The target is the RNA polymerase sigma-70 region 2 domain-containing protein from Schleiferilactobacillus shenzhenensis.

Target sequence: MSIMAPGELWAAGFAAAQEEEKLINGAVKRAGRSFGVFAREDLVQEAMLIFAECYVAEQPVTEQEWAAFRPRVYQKIRWVLGDLRRRENWWQERQASEILAADGAPAAPELTDLCLLLRGASHDVREKAIVEEHWLRDVPLQTVADHLGLSIRTMRNARNKLRRRLLSDDKRPLS

Starting binder, a 68-residue minibinder: SLKKEIKKLKELVSKEVPDSEEFQENLKELVKFVDNVKDDDKKGQKTAFLMFKYFKRQLRKFLRKKKQ

Here is the predicted structure of the unmutated complex.
């Protein structure tokens, strides 16, 4: 099977994803703890792509095939989205850098926009390290403080100030 | 609009993967679907957008592997 299935089969898969709205929304809800750096609409779109890929591969027809398919695709969506969130900061920074350096083609727009917002809001080396290490790479704040030779209290204060600045300027969902 | 984005995609496919019958056929199917979707068919419009997004993703992956 090539990576490019016939257009009618893909159209059916995406149409089926839209009919399975409860399944999609449920899996997205279970995969995400919050709407932190991802817009919910983008997660739903990703889930629909995963659904369609599974649909094209398995092509359920009978009620029995659908009954087996739904739990499998639900779990697949949860795992893929959950893994994406856990690796998002490191992966997206690398992917965005490669794409921008090569030909300027956009990466995932909302992840790129978030990275640009975070980097644009950081004013000094402390805030840059908080964005790049602590928030984007999940490095503990104590470890970032150690890298800079600063106290954890100093870094907590800088993080709180940066967070307040972002919340006052951000026009996108704040929760 | 989606039709405008499809035109840009046709140019990209012709430039970057002129020899790939698979991408050319799938692009033709995408164009056919988009041209036949009625303006008031919201589910059909969303299907067309998702197909377009998927096609771009697969093309990007292919071009990234080809440069390696």
């Amino acid at each position: 099977m090539s990576i490019m299935a016939p257009g009618e089969l893909w159209a059916a898969g995406f149409a089926a994803a839209q009919e399975e709205e409860k399944l999609i929304n449920g899996a997205v809800k279970r995969a995400g703890r919050s709407f932190g750096v991802f817009a919910r609409e983008d997660l739903v779109q990703e889930a629909m792509l995963i659904f369609a890929e599974c649909y094209v591969a398995e092509q359920p027809v009978t009620e029995q095939e659908w009954a087996a398919f739904r739990p499998r695709v639900y779990q697949k969506i949860r795992w893929v989205l959950g893994d994406l969130r856990r690796r998002e900061n490191w992966w997206q920074e690398r992917q965005a850098s490669e794409i921008l350096a090569a030909d300027g083609a956009p990466a995932a727009p909302e992840l790129t926009d978030l990275c640009l917002l975070l980097r644009g809001a950081s004013h000094d080396v402390r805030e840059k390290a908080i964005v790049e290490e602590h928030w984007l790479r999940d490095v503990p704040l104590q470890t970032v403080a150690d890298h800079l030779g600063l106290s954890i209290r100093t870094m907590r204060n800088a993080r709180n100030k940066l967070r307040r600045r972002l919340l006052s300027d951000d026009k996108r969902p704040l929760s | 609009s989606l039709k405008k984005e499809i035109k840009k995609l046709k140019e990209l496919v012709s430039k970057e993967v002129p020899d790939s019958e698979e991408f050319q056929e799938n692009l033709k199917e995408l164009v056919k679907f988009v041209d036949n979707v009625k303006d008031d068919d919201k589910k059909g419009q969303k299907t067309a957008f998702l197909m377009f997004k998927y096609f771009k993703r697969q093309l990007r992956k292919f071009l990234r592997k080809k440069k390696q």

All the structures here are computed models, and whether a change helps or hurts binding was judged from a structure prediction model's confidence in the interface, never at the bench.

The first variant carries two mutations on the binder's helix 3, L50F and R57Y. In terms of binding the target, the pair presumably makes the binder inferior to the incumbent, which here is the starting design. In that design, L50 packs against the target's F14 and M48, while R57 forms a salt bridge with the target's E46. The model doesn't settle on a reliable pose for the variant, so there are no new contacts to read. One likely contributor is that tyrosine has no positive charge to pair with E46, but L50F came along too, so the blame can't be divided. The starting design stays.

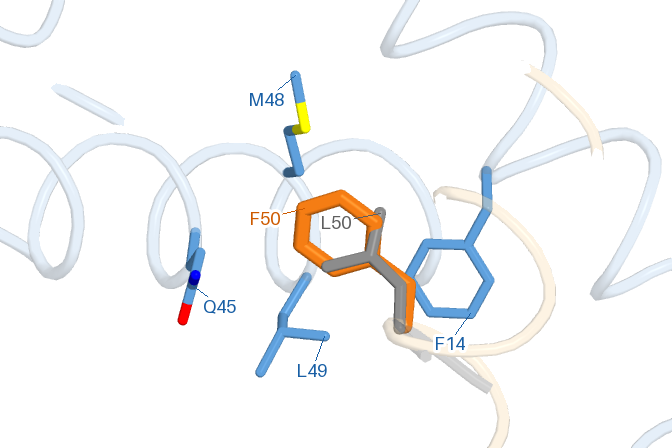
Close-up of L50F, with the old side chain in gray, the new one in orange and the target's F14, Q45, M48 and L49 in blue. Dashes in these pictures mark polar contacts in a single prediction; the text goes by what most predictions agree on, which may be fewer bonds.

Next is a single mutation, N26L, on the binder's helix 2. This variant's affinity probably stays level with the incumbent. N26 starts out resting against the target's M4. L26 has no lasting contact with the target, but the pose shifts a little and the binder's Q58 picks up the target's I3. My reading is that the small loss and the small gain roughly cancel. A tie doesn't replace the incumbent, so N26 stays.

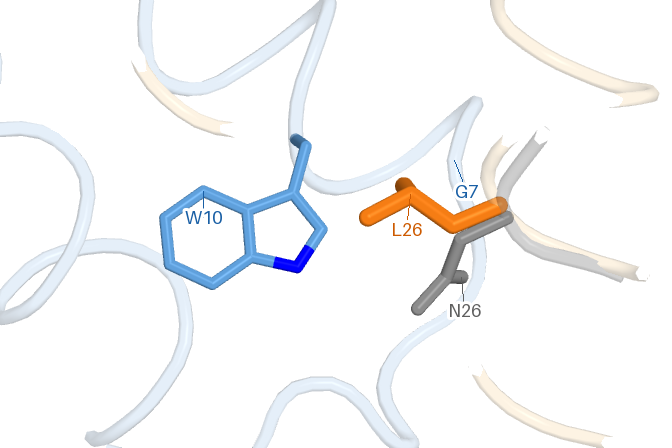
Close-up of N26L, with the target's G7 and W10 drawn.

Now N26H together with L50I. For the binder carrying both, the association with the target is predicted to be disfavored relative to the incumbent. The residues replaced are the same M4 neighbor on helix 2 and the same leucine that sits on the target's F14 and M48. Again the model gives no pose worth trusting, so the contacts can't say why. Isoleucine is as greasy as leucine and about the same size, so lost hydrophobicity isn't an obvious answer, and histidine may matter as much. The starting design remains the incumbent.

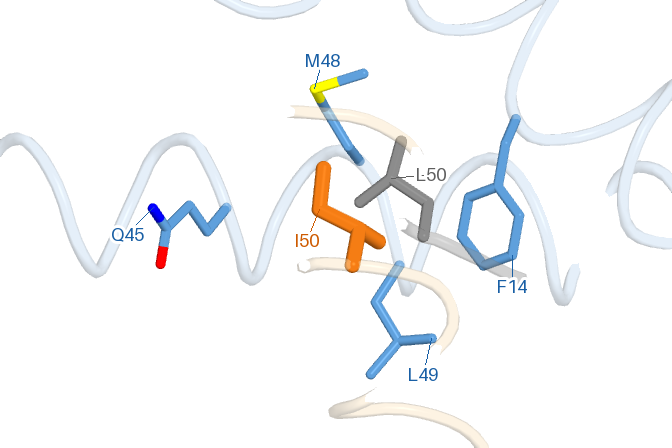
Close-up of L50I, with the target's F14, Q45, M48 and L49 drawn.

The next variant combines K46L and R64I, both on helix 3. In terms of binding the target, these two presumably make the binder inferior to the incumbent. K46 lies along the target's Q18 and M48, whereas R64 has no steady contact with the target at all. With both swapped for greasy residues, the predicted pose loses its confidence. The contacts don't explain this, since a leucine could in principle still sit against M48. The variant is dropped.

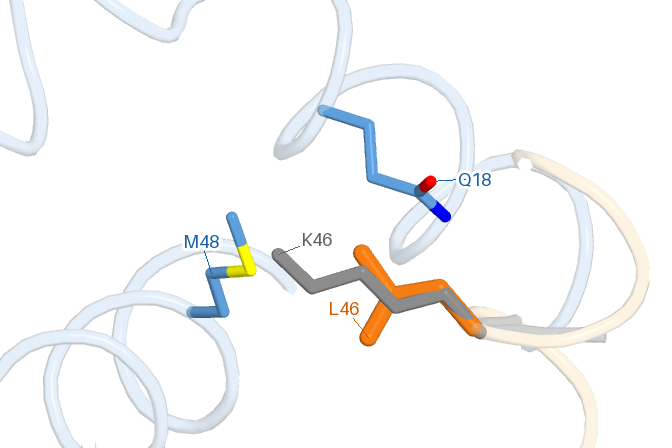
Close-up of K46L, with the target's Q18 and M48 drawn.

Then come E29Y on helix 2 and F62Y near the end of helix 3. This variant's affinity probably rises far above the incumbent. E29 only rests on the target's G7; Y29 covers both G7 and E8. Y62 touches nothing on the target, and neither did F62. The pose shifts as well: the binder's F55 now packs on the target's W10, while E22 loses its H-bond to the backbone of M4 and N26 loses its packing on M4. A plausible reason is that tyrosine's large ring offers more surface to this stretch than glutamate does, though F62Y hasn't been tested apart from it. Both mutations are carried forward.

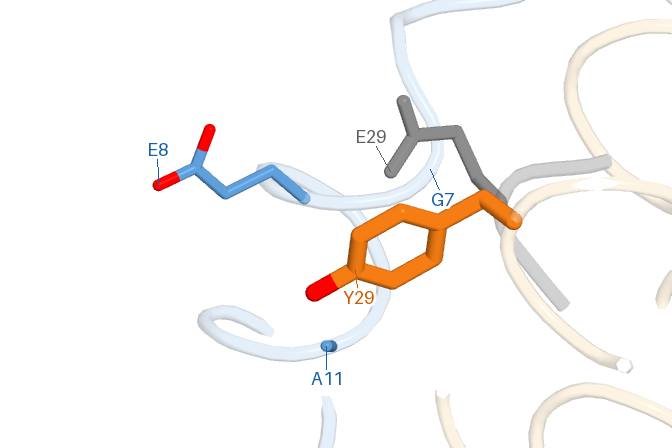
Close-up of E29Y, with the target's G7, E8 and A11 drawn.

On that new incumbent, the next variant has F55S and R64E, both on helix 3. For the binder carrying them, the association with the target is predicted to be disfavored relative to the incumbent. F55 was packing on the target's W10, and S55 reaches nothing. Residue 64 has no target contact as either arginine or glutamate. Elsewhere, the binder's L50 lets go of the target's L49, and Y54 loses its H-bond to E53. Serine is probably too small and polar to stand in for an aromatic ring beside a tryptophan, although R64E may contribute. The incumbent holds.

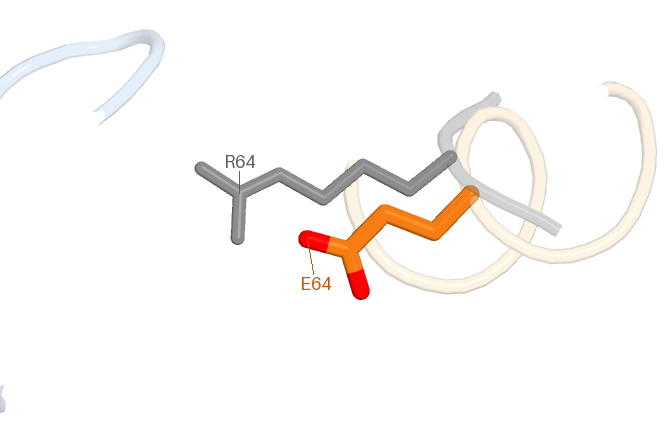
Close-up of R64E, where no target residue is close enough to be drawn.

Back to helix 2 with Y29P, paired with L63E on helix 3. In terms of binding the target, this pair presumably makes the binder far inferior to the incumbent. Y29 is the residue packing on the target's G7 and E8; L63 has no steady target contact. The model offers no dependable pose for the result. Proline is a poor fit inside a helix, so helix 2 itself may be disturbed, but a new negative charge at 63 came in at the same time. Both mutations are discarded.

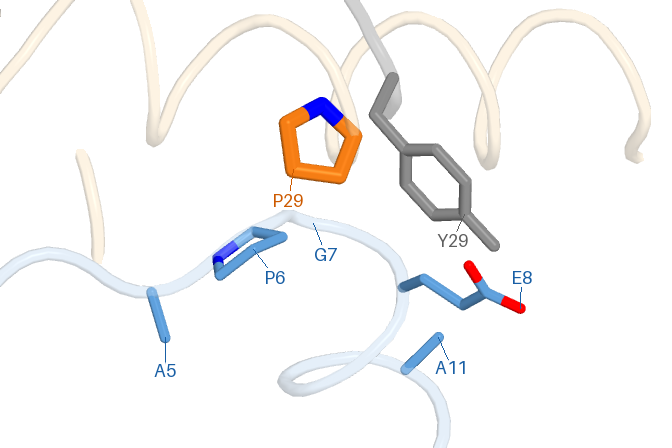
Close-up of Y29P, with the target's A5, P6, G7, E8 and A11 drawn.

Y29N tests the same position alone. This variant's affinity probably sinks far below the incumbent. N29 still touches the target's G7 but no longer E8. The pose shifts, and the binder's F55 comes off W10 while L50 comes off L49. There are gains too, with E22 making an H-bond to the backbone of the target's I3 and Q58 packing on I3, but they don't seem to compensate. The likely reason is size: asparagine is uncharged like tyrosine, but much smaller and without a ring. Y29 stays.

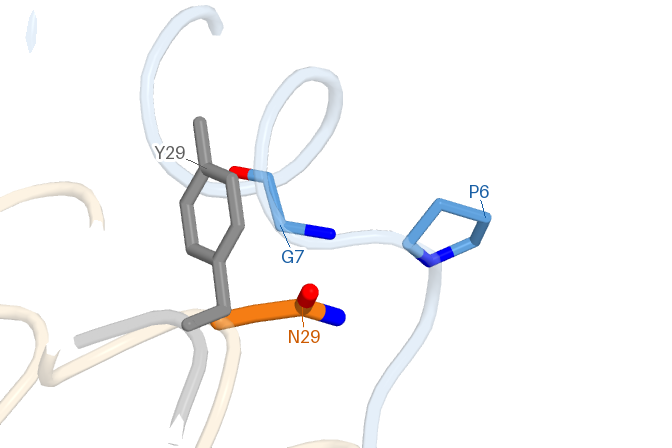
Close-up of Y29N, with the target's P6 and G7 drawn.

L27M is another single mutation on helix 2, at a position with no steady target contact. For the binder carrying it, the association with the target is predicted to be favored over the incumbent. M27 doesn't touch the target either. What changes is a shift in the pose that brings the binder's M51, on helix 3, onto the target's G7. So the benefit looks indirect, and the contacts don't show how residue 27 produces it. M27 is carried forward.

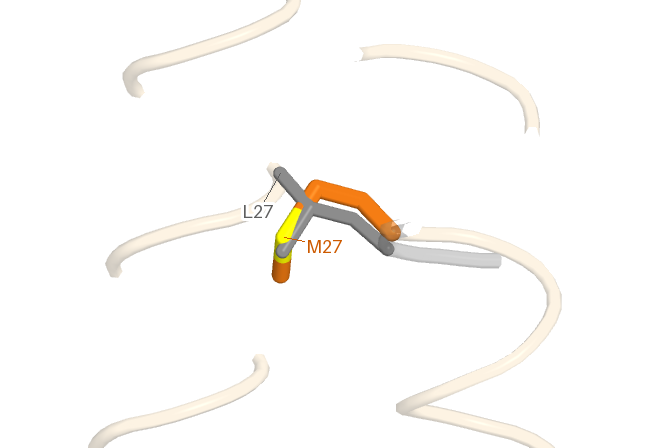
Close-up of L27M, where no target residue is close enough to be drawn.

Y54W swaps one aromatic for a bigger one on helix 3. In terms of binding the target, it presumably makes the binder inferior to the incumbent. Y54 packs on the target's W10, F14 and E53 and also H-bonds to E53. W54 keeps W10, F14 and the H-bond, and even adds M4 and L49, though it gives up the packing on E53. Meanwhile M51 loses the G7 contact it had just gained. Perhaps the larger side chain crowds its surroundings, but a contact list this good doesn't really explain the drop. Y54 stays.

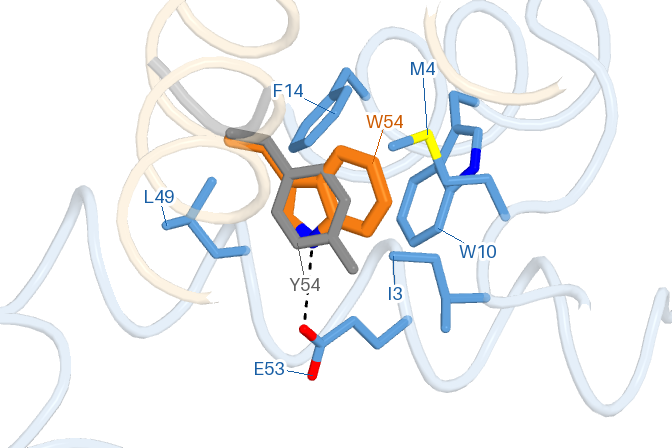
Close-up of Y54W, with the target's I3, M4, W10, F14, L49 and E53 drawn.

N26L returns, this time with K53L on helix 3. This variant's affinity probably sinks far below the incumbent. In the current incumbent, N26 makes an H-bond to the backbone of the target's G7, which it didn't do in the starting design. K53 H-bonds to Q45, pairs with the charge on E46 and packs on L49. L26 ends up with no steady contact, L53 keeps only some packing on Q45, and the whole pose is different. Leucine can neither H-bond through its side chain nor pair with a charge, which probably hurts at one or both sites. Neither mutation is kept.

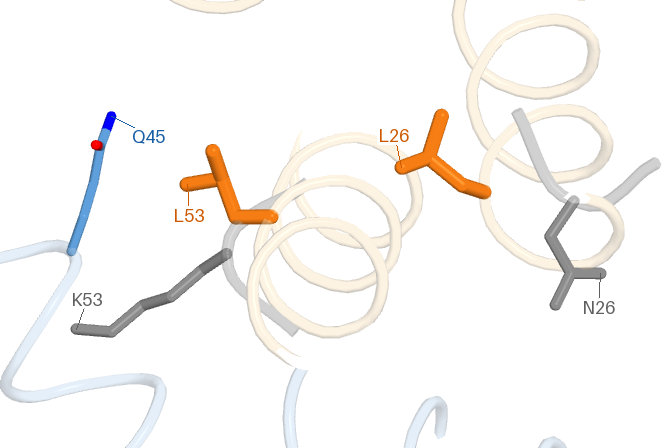
Close-up of K53L and N26L, with the target's Q45 drawn.

The next variant has E22S at the start of helix 2 and R60Q on helix 3. For the binder carrying both, the association with the target is predicted to be favored over the incumbent. E22 was packing on the target's M1 and I3. S22 packs on I3 and M4 and adds an H-bond to the backbone of M4. Residue 60 has no steady target contact before or after. Losing a negative charge amid greasy target residues may well help, but R60Q can't be ruled out as a contributor. Both mutations are carried forward.

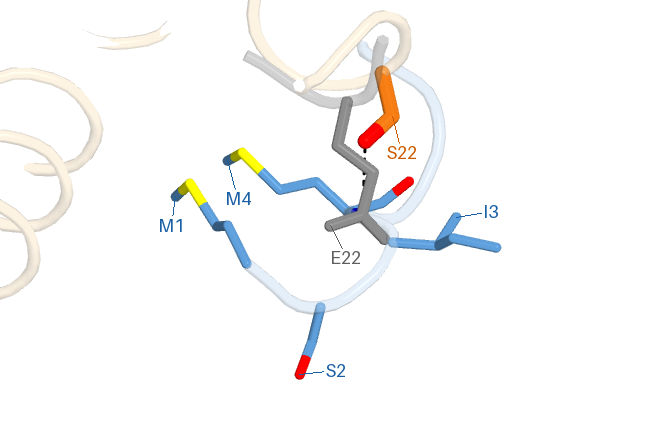
Close-up of E22S, with the target's M1, S2, I3 and M4 drawn.

N26S now joins R57Y, a mutation seen earlier in other company. In terms of binding the target, the two presumably make the binder far inferior to the incumbent. N26 was making H-bonds to the backbone of the target's A5 and G7, and R57 its salt bridge with E46. Once more no trustworthy pose comes out. Tyrosine can't replace the charge pairing, and serine's shorter side chain may not reach what asparagine reaches, so either or both could be at fault. The incumbent is unchanged.

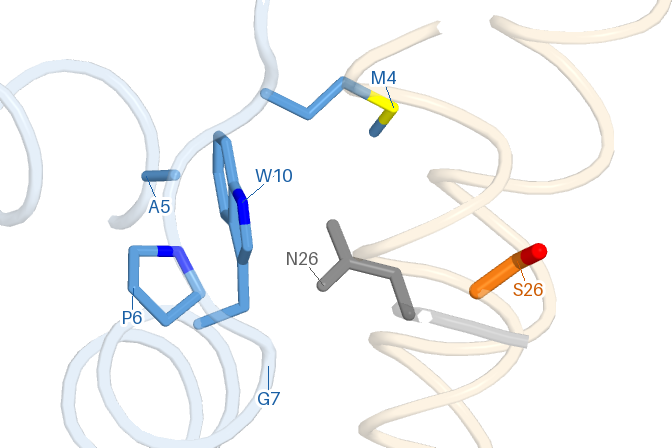
Close-up of N26S, with the target's M4, A5, P6, G7 and W10 drawn.

K53L comes back too, with F55I beside it on helix 3. This variant's affinity probably sinks far below the incumbent. K53 had an H-bond to the target's Q45 and packing on L49; L53 only grazes Q45. F55 had been packing on M4 and W10; I55 has no steady contact. Y54 also loses both its H-bond to and its packing on E53. New packing appears, from N26 and Y54 on M4 and from F33 on A11, apparently without making up the difference. The simplest inference is that greasy side chains without a polar group or a ring can't do these two jobs. The incumbent holds.

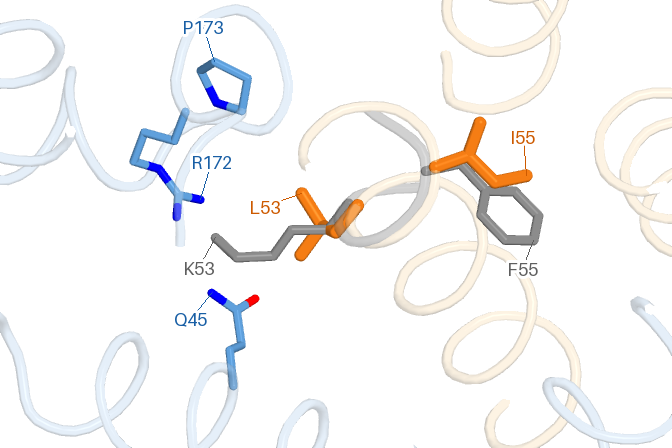
Close-up of K53L and F55I, with the target's Q45, R172 and P173 drawn.

Next, Y29F with F55L. For the binder carrying both, the association with the target is predicted to be strongly disfavored relative to the incumbent. F29 packs on the target's G7, E8 and A11 exactly as Y29 did. L55, however, drops the contacts F55 had with M4 and W10. S22 loses its packing on I3 and M4 and its H-bond to M4's backbone, while T47 gains F14. The contacts point more toward the missing ring at 55 than toward the missing hydroxyl at 29, but that's an inference, not a separate test. Neither is kept.

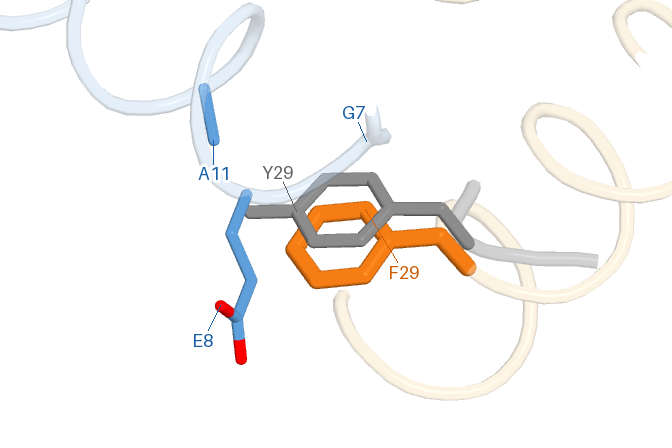
Close-up of Y29F, with the target's G7, E8 and A11 drawn.

S20R, in the loop before helix 2, comes with F33Q on helix 2. In terms of binding the target, this pair presumably makes the binder far inferior to the incumbent. S20 packs on the target's M1, and F33 just brushes A11. R20 and Q33 have no steady contact, and S22 loses its packing on I3. Charged and polar side chains are probably less at home against methionine and alanine, though which mutation does more harm is open. The incumbent stays.

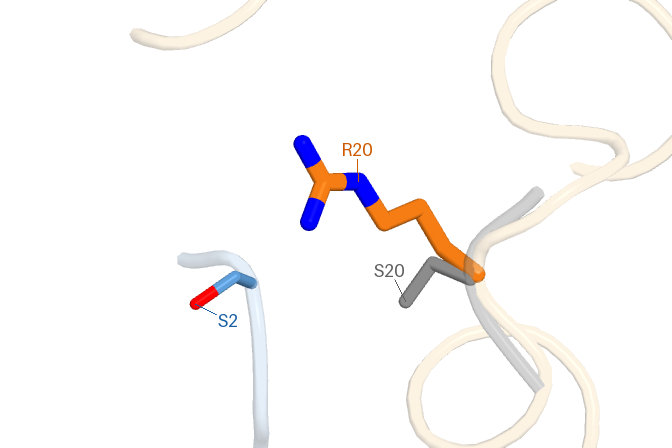
Close-up of S20R, with the target's S2 drawn.

That leaves the variant with E22S and R60Q as the overall best. It differs from the starting design by E22S, L27M, E29Y, R60Q and F62Y, and is predicted to bind far better than it.

Final design: SLKKEIKKLKELVSKEVPDSESFQENMKYLVKFVDNVKDDDKKGQKTAFLMFKYFKRQLQKYLRKKKQ

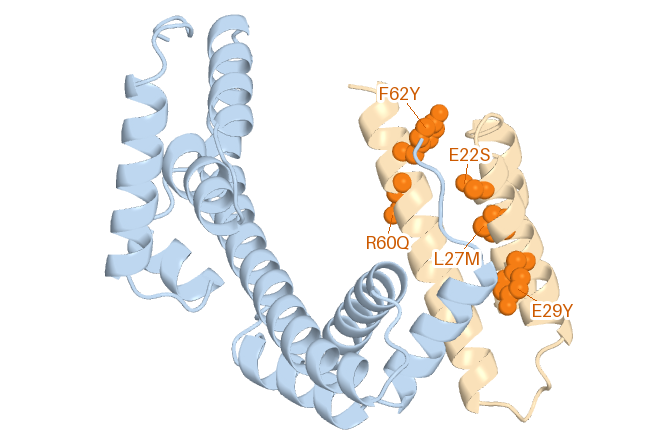
The whole final complex, with the target in pale blue, the binder in pale orange and the side chains that differ from the start as orange spheres.

So what does this target seem to want from a binder? The predictions favor two helices sharing the work. On helix 2, position 29 wants a large aromatic: tyrosine covers G7, E8 and A11, and asparagine alone costs a lot. Phenylalanine makes the same contacts, but was only tried alongside F55L, so it remains open. Near the target's first residues, a small uncharged side chain such as S22 looks better than glutamate, with the caveat about R60Q. N26 is best left alone in the final design, where it H-bonds to the backbone of A5 and G7; leucine there was harmless in the starting design, before those bonds formed.

On helix 3, the predictions favor an aromatic at 55 against M4 and W10, since serine, isoleucine and leucine all came out behind, each with a partner mutation. Tyrosine suits 54 better than tryptophan. Positive, H-bonding side chains look right facing the polar and acidic patch of Q45 and E46: K53L did badly with two different partners, and so did R57Y. L50 and K46 are also safer kept, though their replacements were never tested alone.

What to avoid, then, is trading those lysines and arginines for greasy or uncharged residues, shrinking the aromatics at 29 and 55, and assuming that more contacts mean a better binder, as Y54W shows. L27M is a reminder of the opposite: a residue that never touches the target can still matter.